Supplementary Note: Sequential substitutions in a 75-residue minibinder against a HybE-family [NiFe] hydrogenase assembly chaperone from Bradyrhizobium

Target chain, possibly one domain of the full protein: MTGSAPVPAADADAAAWGELLAGSYREIGERAMRDLPIYNEALGVEAVGFRSFNDTIVGIMVTPWFMNVVMPARAAAQATSTLRIRFPAGDIEFTLSEVGHMGRIASCSLFSPMFQFADMAAARATAEAALTELMLPADSEEAVRRREPATSPIDRRNFLRGALTERRG
Starting binder: SKFWREVIEILLNAENPKHRALGEKMLKKLEAGDSKETHMELLEMFTDYAQENDANEDELIFGIKDMIIHYYQQQ

Here is the predicted structure of the unmutated complex.
Amino acid sequence: MTGSAPVPAADADAAAWGELLAGSYREIGERAMRDLPIYNEALGVEAVGFRSFNDTIVGIMVTPWFMNVVMPARAAAQATSTLRIRFPAGDIEFTLSEVGHMGRIASCSLFSPMFQFADMAAARATAEAALTELMLPADSEEAVRRREPATSPIDRRNFLRGALTERRG
Amino acid sequence: SKFWREVIEILLNAENPKHRALGEKMLKKLEAGDSKETHMELLEMFTDYAQENDANEDELIFGIKDMIIHYYQQQ
């Protein structure tokens, strides 16, 4: 049975994986995080923009205590604690960790803690903007015009966060 | 606790004197009383410090933030 406007199967799988991961973080939040001073009670857990990317999955996980770019860590069969992934915007370094029954996850932190976000709409809008910036090719006319010369992988990560918080100066 | 002593030790050995100063304040707090309430105060101290010091440009602070989040997620 087909819908009138089906998403590609790979993107549907990515969205489903993101929802499963969000469920794991909701369980972690209820069990371990909700009573900590880093927990923003105005927020919940939401998987944002999970999609297929280079034979894998990428999306942004919003929680009351972090906003992270996340990917499954299948390529992390190597015994390392970090992983560098090339995106259109540049190379991004991810940290590897175990998340409940989801296994090994690659994460790159955009925000933690999350107290600048008054509600999920604000957090979601920022997450969507981050995905747009991540997928904006570094050599595009717009990206070249806007960005500073990058000198390190940290500069690429800070650029992405800077674009998301430009109003603060 | 053993976790918070590890965090403090990392800060005390940092090249950045501001990080070392935070480590000293946190150590003093921990040595005055190693309780659940103290651990929450240590977490608050670090969180406030990290917000004011742009943790994402400082590799050590970024790393400690990830350690703390991961530690509590496993509890």
Structures and outcomes alike were computed: each effect is a structure prediction model's estimate of the interface, and none has been confirmed by experiment.

1. The first candidate carried Phe62→Trp/Gln73→Phe, both in binder helix 4. Phe62 had packed against target Ser109 and Arg157; Gln73 had rested on target Ile28 and Met33 and hydrogen-bonded to target Trp65. Under the Phe62→Trp/Gln73→Phe variant, interaction with the target was predicted to be strongly disfavoured, and neither substitution was kept. The model did not settle on a placement, so there were no new contacts to read. Phenylalanine cannot replace the side-chain hydrogen bonding of glutamine, which may have contributed, but the two changes were not separated.

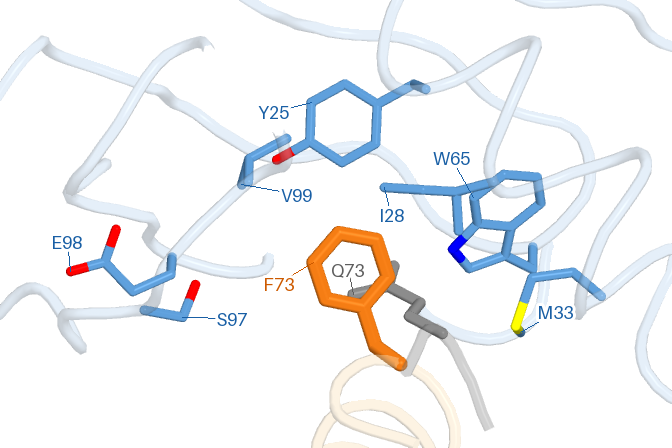
Close-up of Gln73→Phe, with the old side chain in gray, the new one in orange and target residues, including Ile28, Met33 and Trp65, in blue. Dashes in these pictures mark polar contacts in a single prediction; a bond that most other predictions lack is treated as absent in the text.

2. The second candidate changed one residue, Gln73→Ile, at the same helix 4 position between target Ile28, Met33 and Trp65. On the matter of Gln73→Ile, binding was predicted to suffer badly, and glutamine stayed. Again the model gave no reliable placement. Isoleucine suits the nonpolar neighbours but cannot hydrogen-bond to Trp65 through its side chain; in this version of the binder, that loss probably mattered.

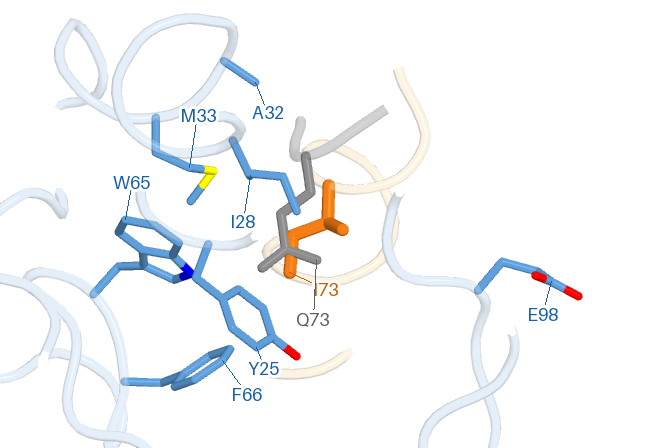
Close-up of Gln73→Ile, with target Ile28, Met33, Trp65 and Phe66 among the residues drawn.

3. The next candidate combined Asn56→Arg/Glu59→Tyr/Asp66→Arg. Asn56, in the loop before helix 4, had packed against and hydrogen-bonded to target Arg161. In helix 4, Glu59 had made only slight contact with target Ile154, and Asp66 with target Thr95. The log: mut=Asn56→Arg/Glu59→Tyr/Asp66→Arg vs ref=the best design so far -> predicted worse. None was carried forward. Arg56 held no lasting contact, Tyr59 packed against target Arg167, Arg66 sat near target Arg168, and binder Phe62 lost target Arg157. Adding positive charge beside an arginine-rich surface is a likely cause, though the shares of the three are unknown.

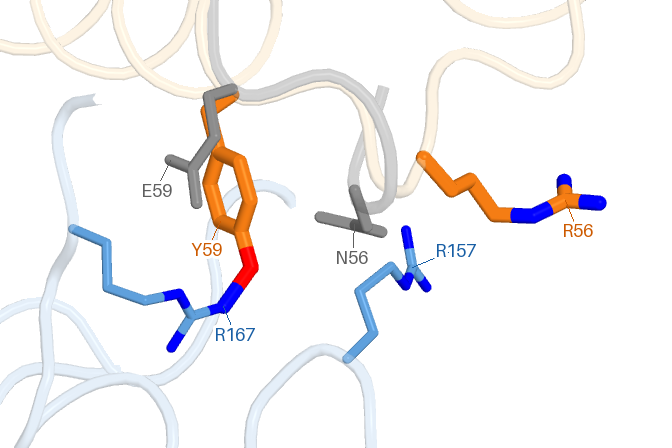
Close-up of Asn56→Arg and Glu59→Tyr near target Arg157 and Arg167, with the old binder laid onto the new pose.

4. This candidate carried Lys18→Glu/Ile69→Val. Lys18, in helix 2, had no lasting target contact; Ile69, in helix 4, had lightly touched target Ile38, Trp65 and Ser112. Under the Lys18→Glu/Ile69→Val variant, interaction with the target was predicted to be favoured, and both substitutions were carried forward. Glu18 still made no contact, while Val69 packed against target Trp65. The side chain of binder Lys65 exchanged its packing on target Ser112 for a hydrogen bond to that residue's backbone. The smaller valine may have allowed a closer fit, but the effects of the pair were not separated.

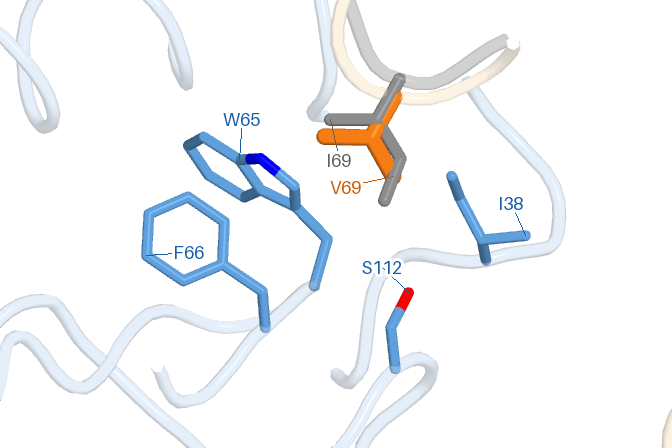
Close-up of Ile69→Val, with target Ile38, Trp65, Phe66 and Ser112 drawn.

5. Tyr72→Phe removed a single hydroxyl group from a helix 4 residue that had packed against target Met33 and Leu36. On the matter of Tyr72→Phe, binding was predicted to suffer badly, and tyrosine was retained. Phe72 still packed against both residues, but the pose shifted and binder Glu59 lost target Ile154. The hydroxyl is the only chemical difference, so it presumably mattered; the listed contacts do not show how.

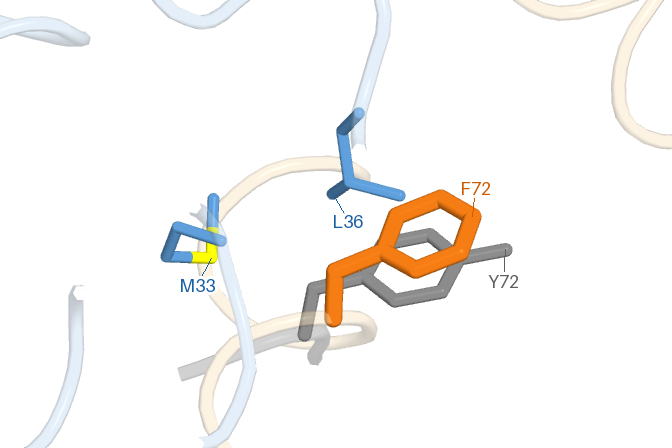
Close-up of Tyr72→Phe beside target Met33 and Leu36.

6. Glu59→Pro altered a residue near the start of helix 4 that had packed against target Ile154. The log: mut=Glu59→Pro vs ref=the best design so far -> predicted worse. Glutamate stayed. Pro59 had no lasting contact, and binder Phe62 lost target Arg157. Binder Gln51 gained target Phe115, and binder Lys65 gained target Ser112 and Pro113, yet these did not compensate. The shorter, uncharged proline probably could not replace the reach of glutamate.

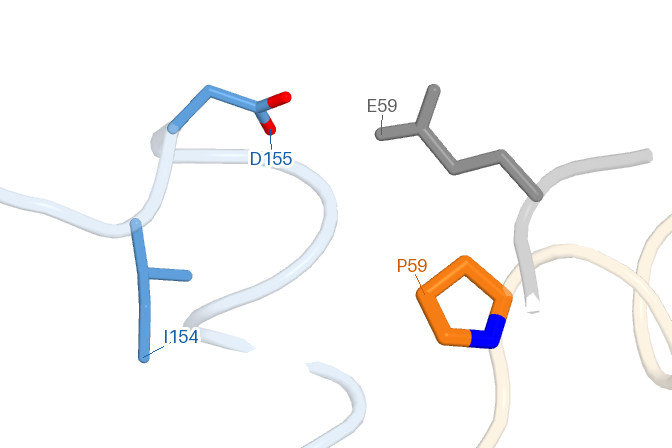
Close-up of Glu59→Pro, with target Ile154 and Asp155 drawn.

7. Val69→Ala trimmed the helix 4 side chain that had packed against target Trp65. Under the Val69→Ala variant, interaction with the target was predicted to be strongly disfavoured, and valine was kept. Ala69 made only slight contact with target Ser112. Binder Glu59 lost target Ile154 and binder Phe62 lost target Ser109, while binder Met40 gained target Pro37 and binder Lys65 gained target Ser112. Alanine was probably too small to fill the space beside Trp65.

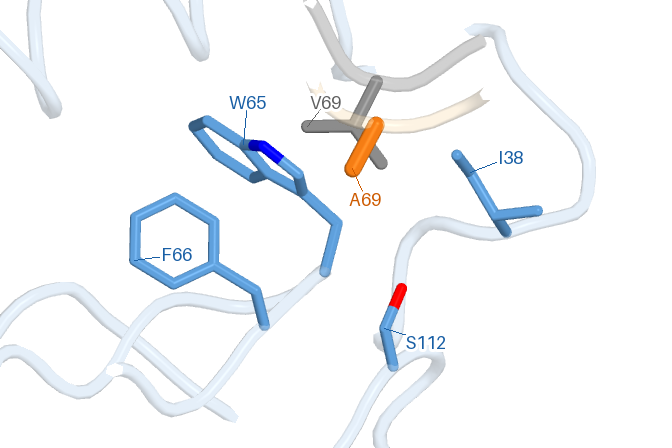
Close-up of Val69→Ala, with target Ile38, Trp65, Phe66 and Ser112 drawn.

8. This candidate carried Glu44→Arg/Gln73→Trp/Gln74→Pro. Glu44, in helix 3, had packed against target Pro37. In helix 4, Gln73 had packed against target Ile28 and Met33, hydrogen-bonded to target Trp65, and made a backbone hydrogen bond to target Arg31; Gln74 had lightly touched target Arg31 and Glu98. On the matter of Glu44→Arg/Gln73→Trp/Gln74→Pro, binding was predicted to suffer badly, and all three were dropped. No dependable pose emerged. The much larger tryptophan may not have fitted, but nothing here isolates it from the other two.

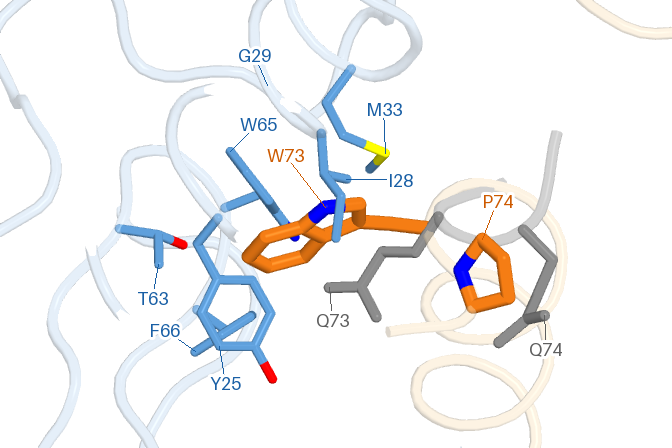
Close-up of Gln73→Trp and Gln74→Pro, the variant laid onto the earlier design's pose, with target Ile28, Met33 and Trp65 among the residues drawn.

9. The substitutions here were Met40→Leu/Tyr72→Phe/Gln75→Leu. Met40, in helix 3, had packed against target Leu36; Tyr72 against target Met33 and Leu36; and Gln75, in the C-terminal loop, had lightly touched target Arg31 and Ala32. The log: mut=Met40→Leu/Tyr72→Phe/Gln75→Leu vs ref=the best design so far -> predicted far worse. None was carried forward. Leu40 kept only a light touch on Leu36, Phe72 held both of its contacts, and Leu75 grazed Arg31 alone. Tyr72→Phe had already scored far worse by itself, so it could explain much of this result; the other two remain unresolved.

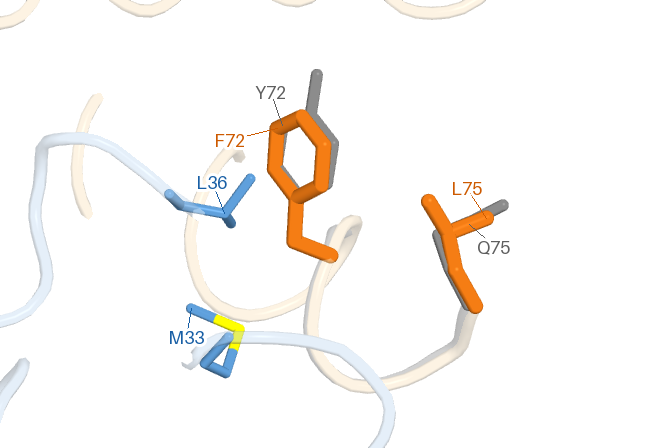
Close-up of Tyr72→Phe and Gln75→Leu, with target Met33 and Leu36 drawn.

10. Val69→Tyr/Gln74→Asp/Gln75→Trp changed three residues near the binder's C-terminus. Val69 had packed against target Trp65, Gln74 had brushed target Arg31 and Glu98, and Gln75 had brushed target Arg31 and Ala32. Under the Val69→Tyr/Gln74→Asp/Gln75→Trp variant, interaction with the target was predicted to be strongly disfavoured, and the earlier residues stayed. The model reached no trustworthy placement. Tyrosine is much bulkier than valine and may have been too large beside Trp65, but the combination leaves this open.

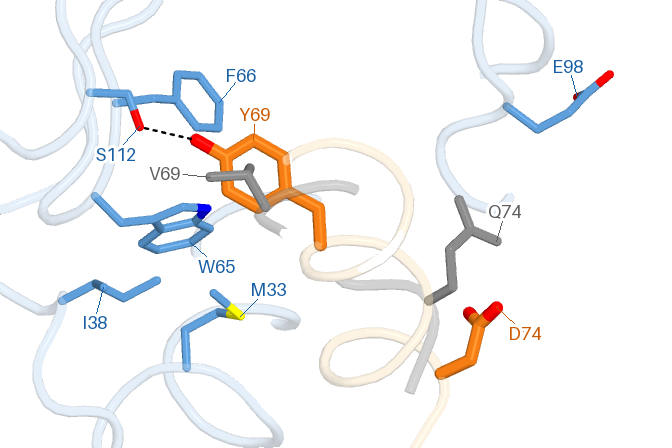
Close-up of Val69→Tyr and Gln74→Asp, with target Met33, Trp65, Glu98 and Ser112 among the residues drawn.

11. This candidate combined Leu43→Phe/Val69→Phe/Gln75→Glu. Leu43, in helix 3, had packed against target Leu36 and Pro37, Val69 against target Trp65, and Gln75 had only light contact with target Arg31 and Ala32. On the matter of Leu43→Phe/Val69→Phe/Gln75→Glu, binding was predicted to suffer badly, and none was kept. Phe43 packed against Leu36 and Ile38, Phe69 against Trp65 and Ser112, and Glu75 lightly touched Arg31. Binder Lys65 gained target Ser112, but binder Tyr72 lost target Met33. The two larger rings may have crowded the interface; their effects cannot be separated.

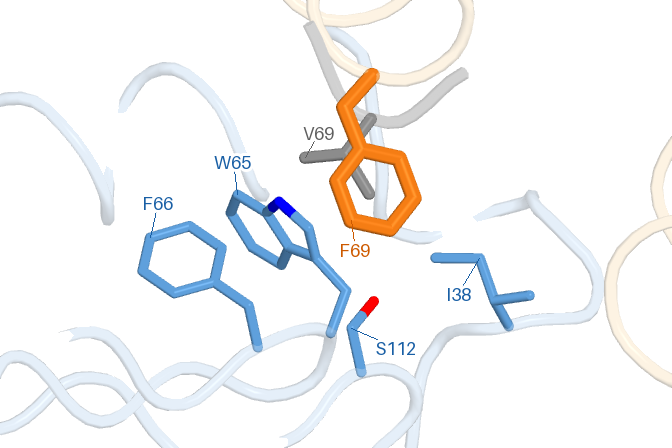
Close-up of Val69→Phe, with target Ile38, Trp65, Phe66 and Ser112 drawn.

12. Lys65→Phe replaced a charged helix 4 side chain that had hydrogen-bonded to the backbone of target Ser112. The log: mut=Lys65→Phe vs ref=the best design so far -> predicted better. Phe65 was carried forward. It packed against target Ile38, Ser112 and Pro113, and the pose shifted: binder Thr47 and Gln51 both reached target Phe115, and binder Phe62 reached target Phe111, while binder Glu59 lost target Ile154. A nonpolar aromatic ring probably suits Ile38 and Pro113 better than a charged lysine.

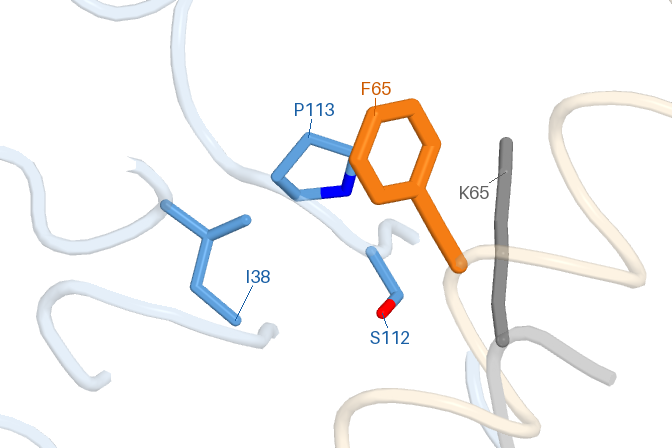
Close-up of Lys65→Phe, with target Ile38, Ser112 and Pro113 drawn.

13. The substitutions here were Thr47→Val/Asn56→Leu/His70→Tyr. Thr47, in helix 3, had packed against target Pro37 and Phe115; Asn56, in the loop, had made a backbone hydrogen bond to target Arg156; His70, in helix 4, had no lasting contact. Under the Thr47→Val/Asn56→Leu/His70→Tyr variant, interaction with the target was predicted to be favoured, and all three were carried forward. Val47 kept its contacts, Leu56 packed against target Pro113 and Phe115, and Tyr70 packed against target Ser97. More nonpolar surface facing Pro113 and Phe115 is a plausible reason, though no single change can be credited.

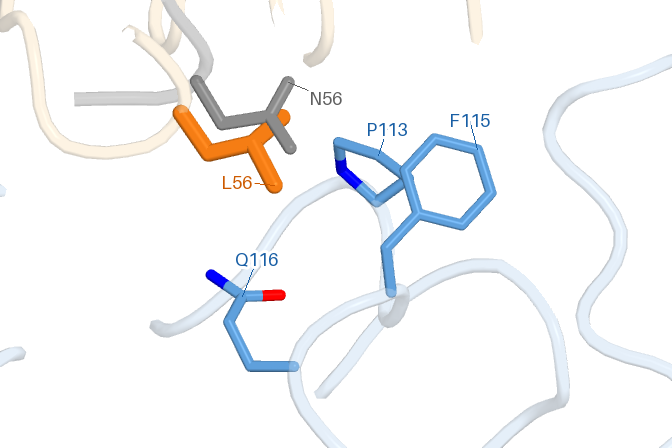
Close-up of Asn56→Leu, with target Pro113, Phe115 and Gln116 drawn.

14. This candidate carried Lys36→Glu/Val69→Ile/Gln73→Ile. Lys36, in helix 3, had no lasting contact; Val69 had packed against target Trp65; Gln73 had packed against target Ile28 and Met33 and hydrogen-bonded to Trp65, with a backbone hydrogen bond to target Arg31. On the matter of Lys36→Glu/Val69→Ile/Gln73→Ile, binding was predicted to be essentially unaffected, and the best design so far stood. Glu36 made no contact. Ile69 packed against Ile38, Trp65, Phe66 and Ser112, and Ile73 against Ile28, Met33 and Phe66. Binder Asp66 gained a hydrogen bond to Ser112, while binder Glu59 lost target Phe159. Added nonpolar contact may have offset the lost hydrogen bonds, so Gln73→Ile seems to depend on its surroundings.

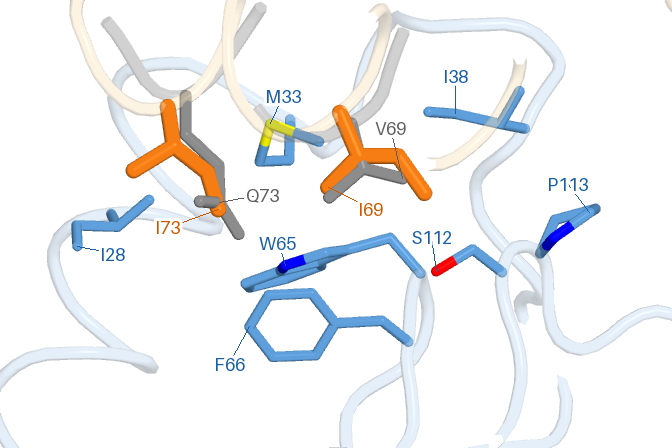
Close-up of Gln73→Ile and Val69→Ile, with target Ile28, Met33, Trp65 and Phe66 among the residues drawn.

15. Ile10→Leu/Leu60→Ile/Gln75→Glu came next. Ile10, in helix 1, had lightly touched target Arg167; Leu60, in helix 4, target Leu160 and Arg167; Gln75 had made a backbone hydrogen bond to target Arg31. The log: mut=Ile10→Leu/Leu60→Ile/Gln75→Glu vs ref=the best design so far -> predicted equivalent. None was carried forward. Leu10 and Ile60 held no lasting contact. Glu75 packed against Arg31 and Ala32 and formed a salt bridge with Arg31. Binder Glu59 exchanged target Phe159 for a hydrogen bond to Asn158, and binder Phe62 gained Arg161. Opposite charge suits Arg31, but any benefit may have been balanced by the small losses.

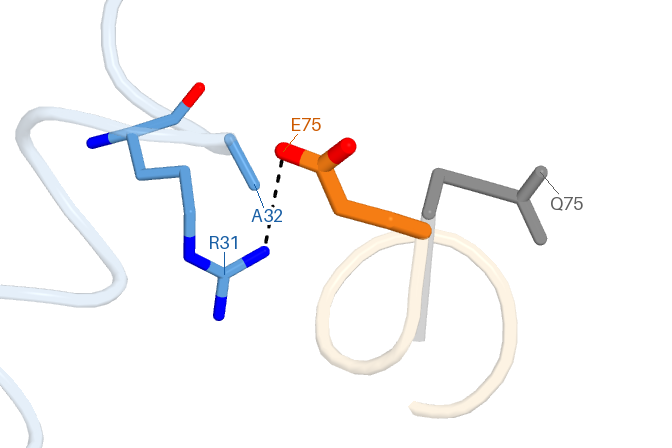
Close-up of Gln75→Glu, with target Arg31 and Ala32 drawn.

16. Val47→Ile lengthened a helix 3 side chain that had packed against target Pro37 and Phe115. Under the Val47→Ile variant, interaction with the target was predicted to be practically unaffected, and valine stayed. Ile47 kept both contacts and added target Ile38. The two side chains are similar in size and both nonpolar, which probably explains the small difference.

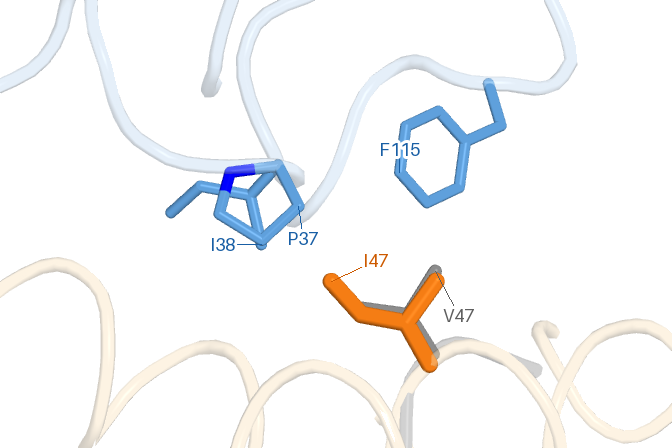
Close-up of Val47→Ile, with target Pro37, Ile38 and Phe115 drawn.

17. Glu57→Asp shortened an acidic loop residue that had lightly touched target Arg156. On the matter of Glu57→Asp, binding was predicted to be about the same, and glutamate was retained. Asp57 formed a salt bridge with target Arg161, and binder Phe62 also gained Arg161, while binder Glu59 lost target Phe159. Negative charge was preserved, which fits the near-neutral result.

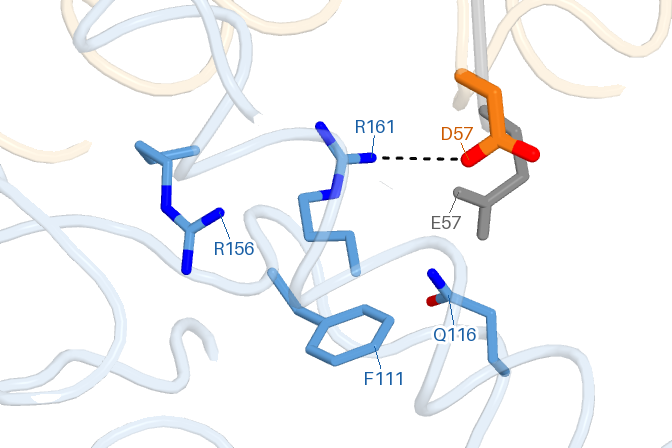
Close-up of Glu57→Asp, with target Phe111, Gln116, Arg156 and Arg161 drawn.

18. The last candidate carried Glu6→Leu/Phe65→Leu/Ile68→Thr. Glu6, in helix 1, had no lasting contact. In helix 4, Phe65 had packed against target Ile38, Ser112 and Pro113 and made a backbone hydrogen bond to Ser112, while Ile68 had lightly touched Ile38. The log: mut=Glu6→Leu/Phe65→Leu/Ile68→Thr vs ref=the best design so far -> predicted far worse. None was carried forward. Leu65 kept only Pro113, and Leu6 and Thr68 had no lasting contact. Binder Leu56 lost target Phe115, and binder Glu59 lost Phe159. Leucine offers less surface than phenylalanine, a likely contributor, although three changes came together.

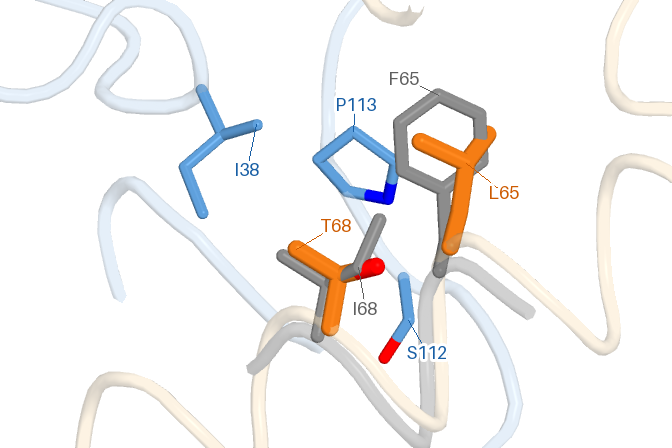
Close-up of Phe65→Leu and Ile68→Thr, with target Ile38, Ser112 and Pro113 drawn.

The best design overall was the one reached in paragraph 13, predicted to be far better than the starting binder. It combined Lys18→Glu, Thr47→Val, Asn56→Leu, Lys65→Phe, Ile69→Val and His70→Tyr.
Final binder: SKFWREVIEILLNAENPEHRALGEKMLKKLEAGDSKETHMELLEMFVDYAQENDALEDELIFGIFDMIVYYYQQQ

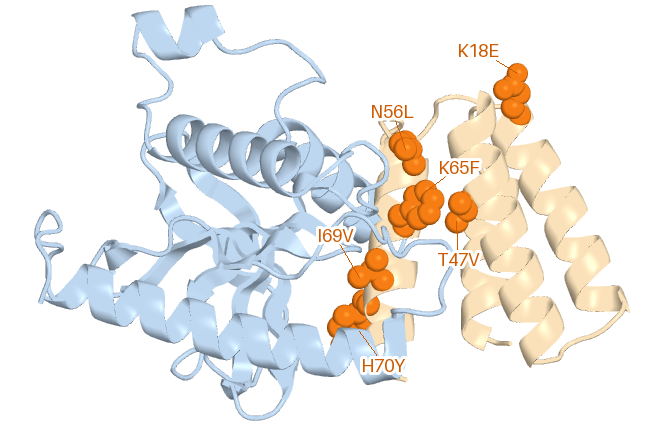
The whole final complex, with the target in pale blue, the binder in pale orange and the side chains that differ from the start as orange spheres.

Taken together, the predictions favor a mostly nonpolar binder face with a few well-placed polar groups. Position 65 carries much of the interface: phenylalanine, against target Ile38, Ser112 and Pro113, was favored over lysine, and leucine appeared in a much poorer combination. Position 47 accepts valine or isoleucine beside target Pro37 and Phe115, and leucine at 56 seems to suit Pro113 and Phe115, though it was tested only in company. Position 69, beside target Trp65, wants a mid-sized nonpolar side chain: alanine was too little, valine served well, isoleucine was tolerated in the later design, and tyrosine and phenylalanine appeared only in poor combinations. Tyrosine at 72 should be kept, since phenylalanine was predicted to be far worse alone. Glutamine at 73 is the safer choice; isoleucine failed early but was tolerated later alongside other changes. Near the target's arginines, acidic residues at 57 and 75 appear acceptable, and glutamate at 59 is preferable to proline. Added positive charge around positions 56 and 66 is best avoided, with the caution that it was tested only in combination.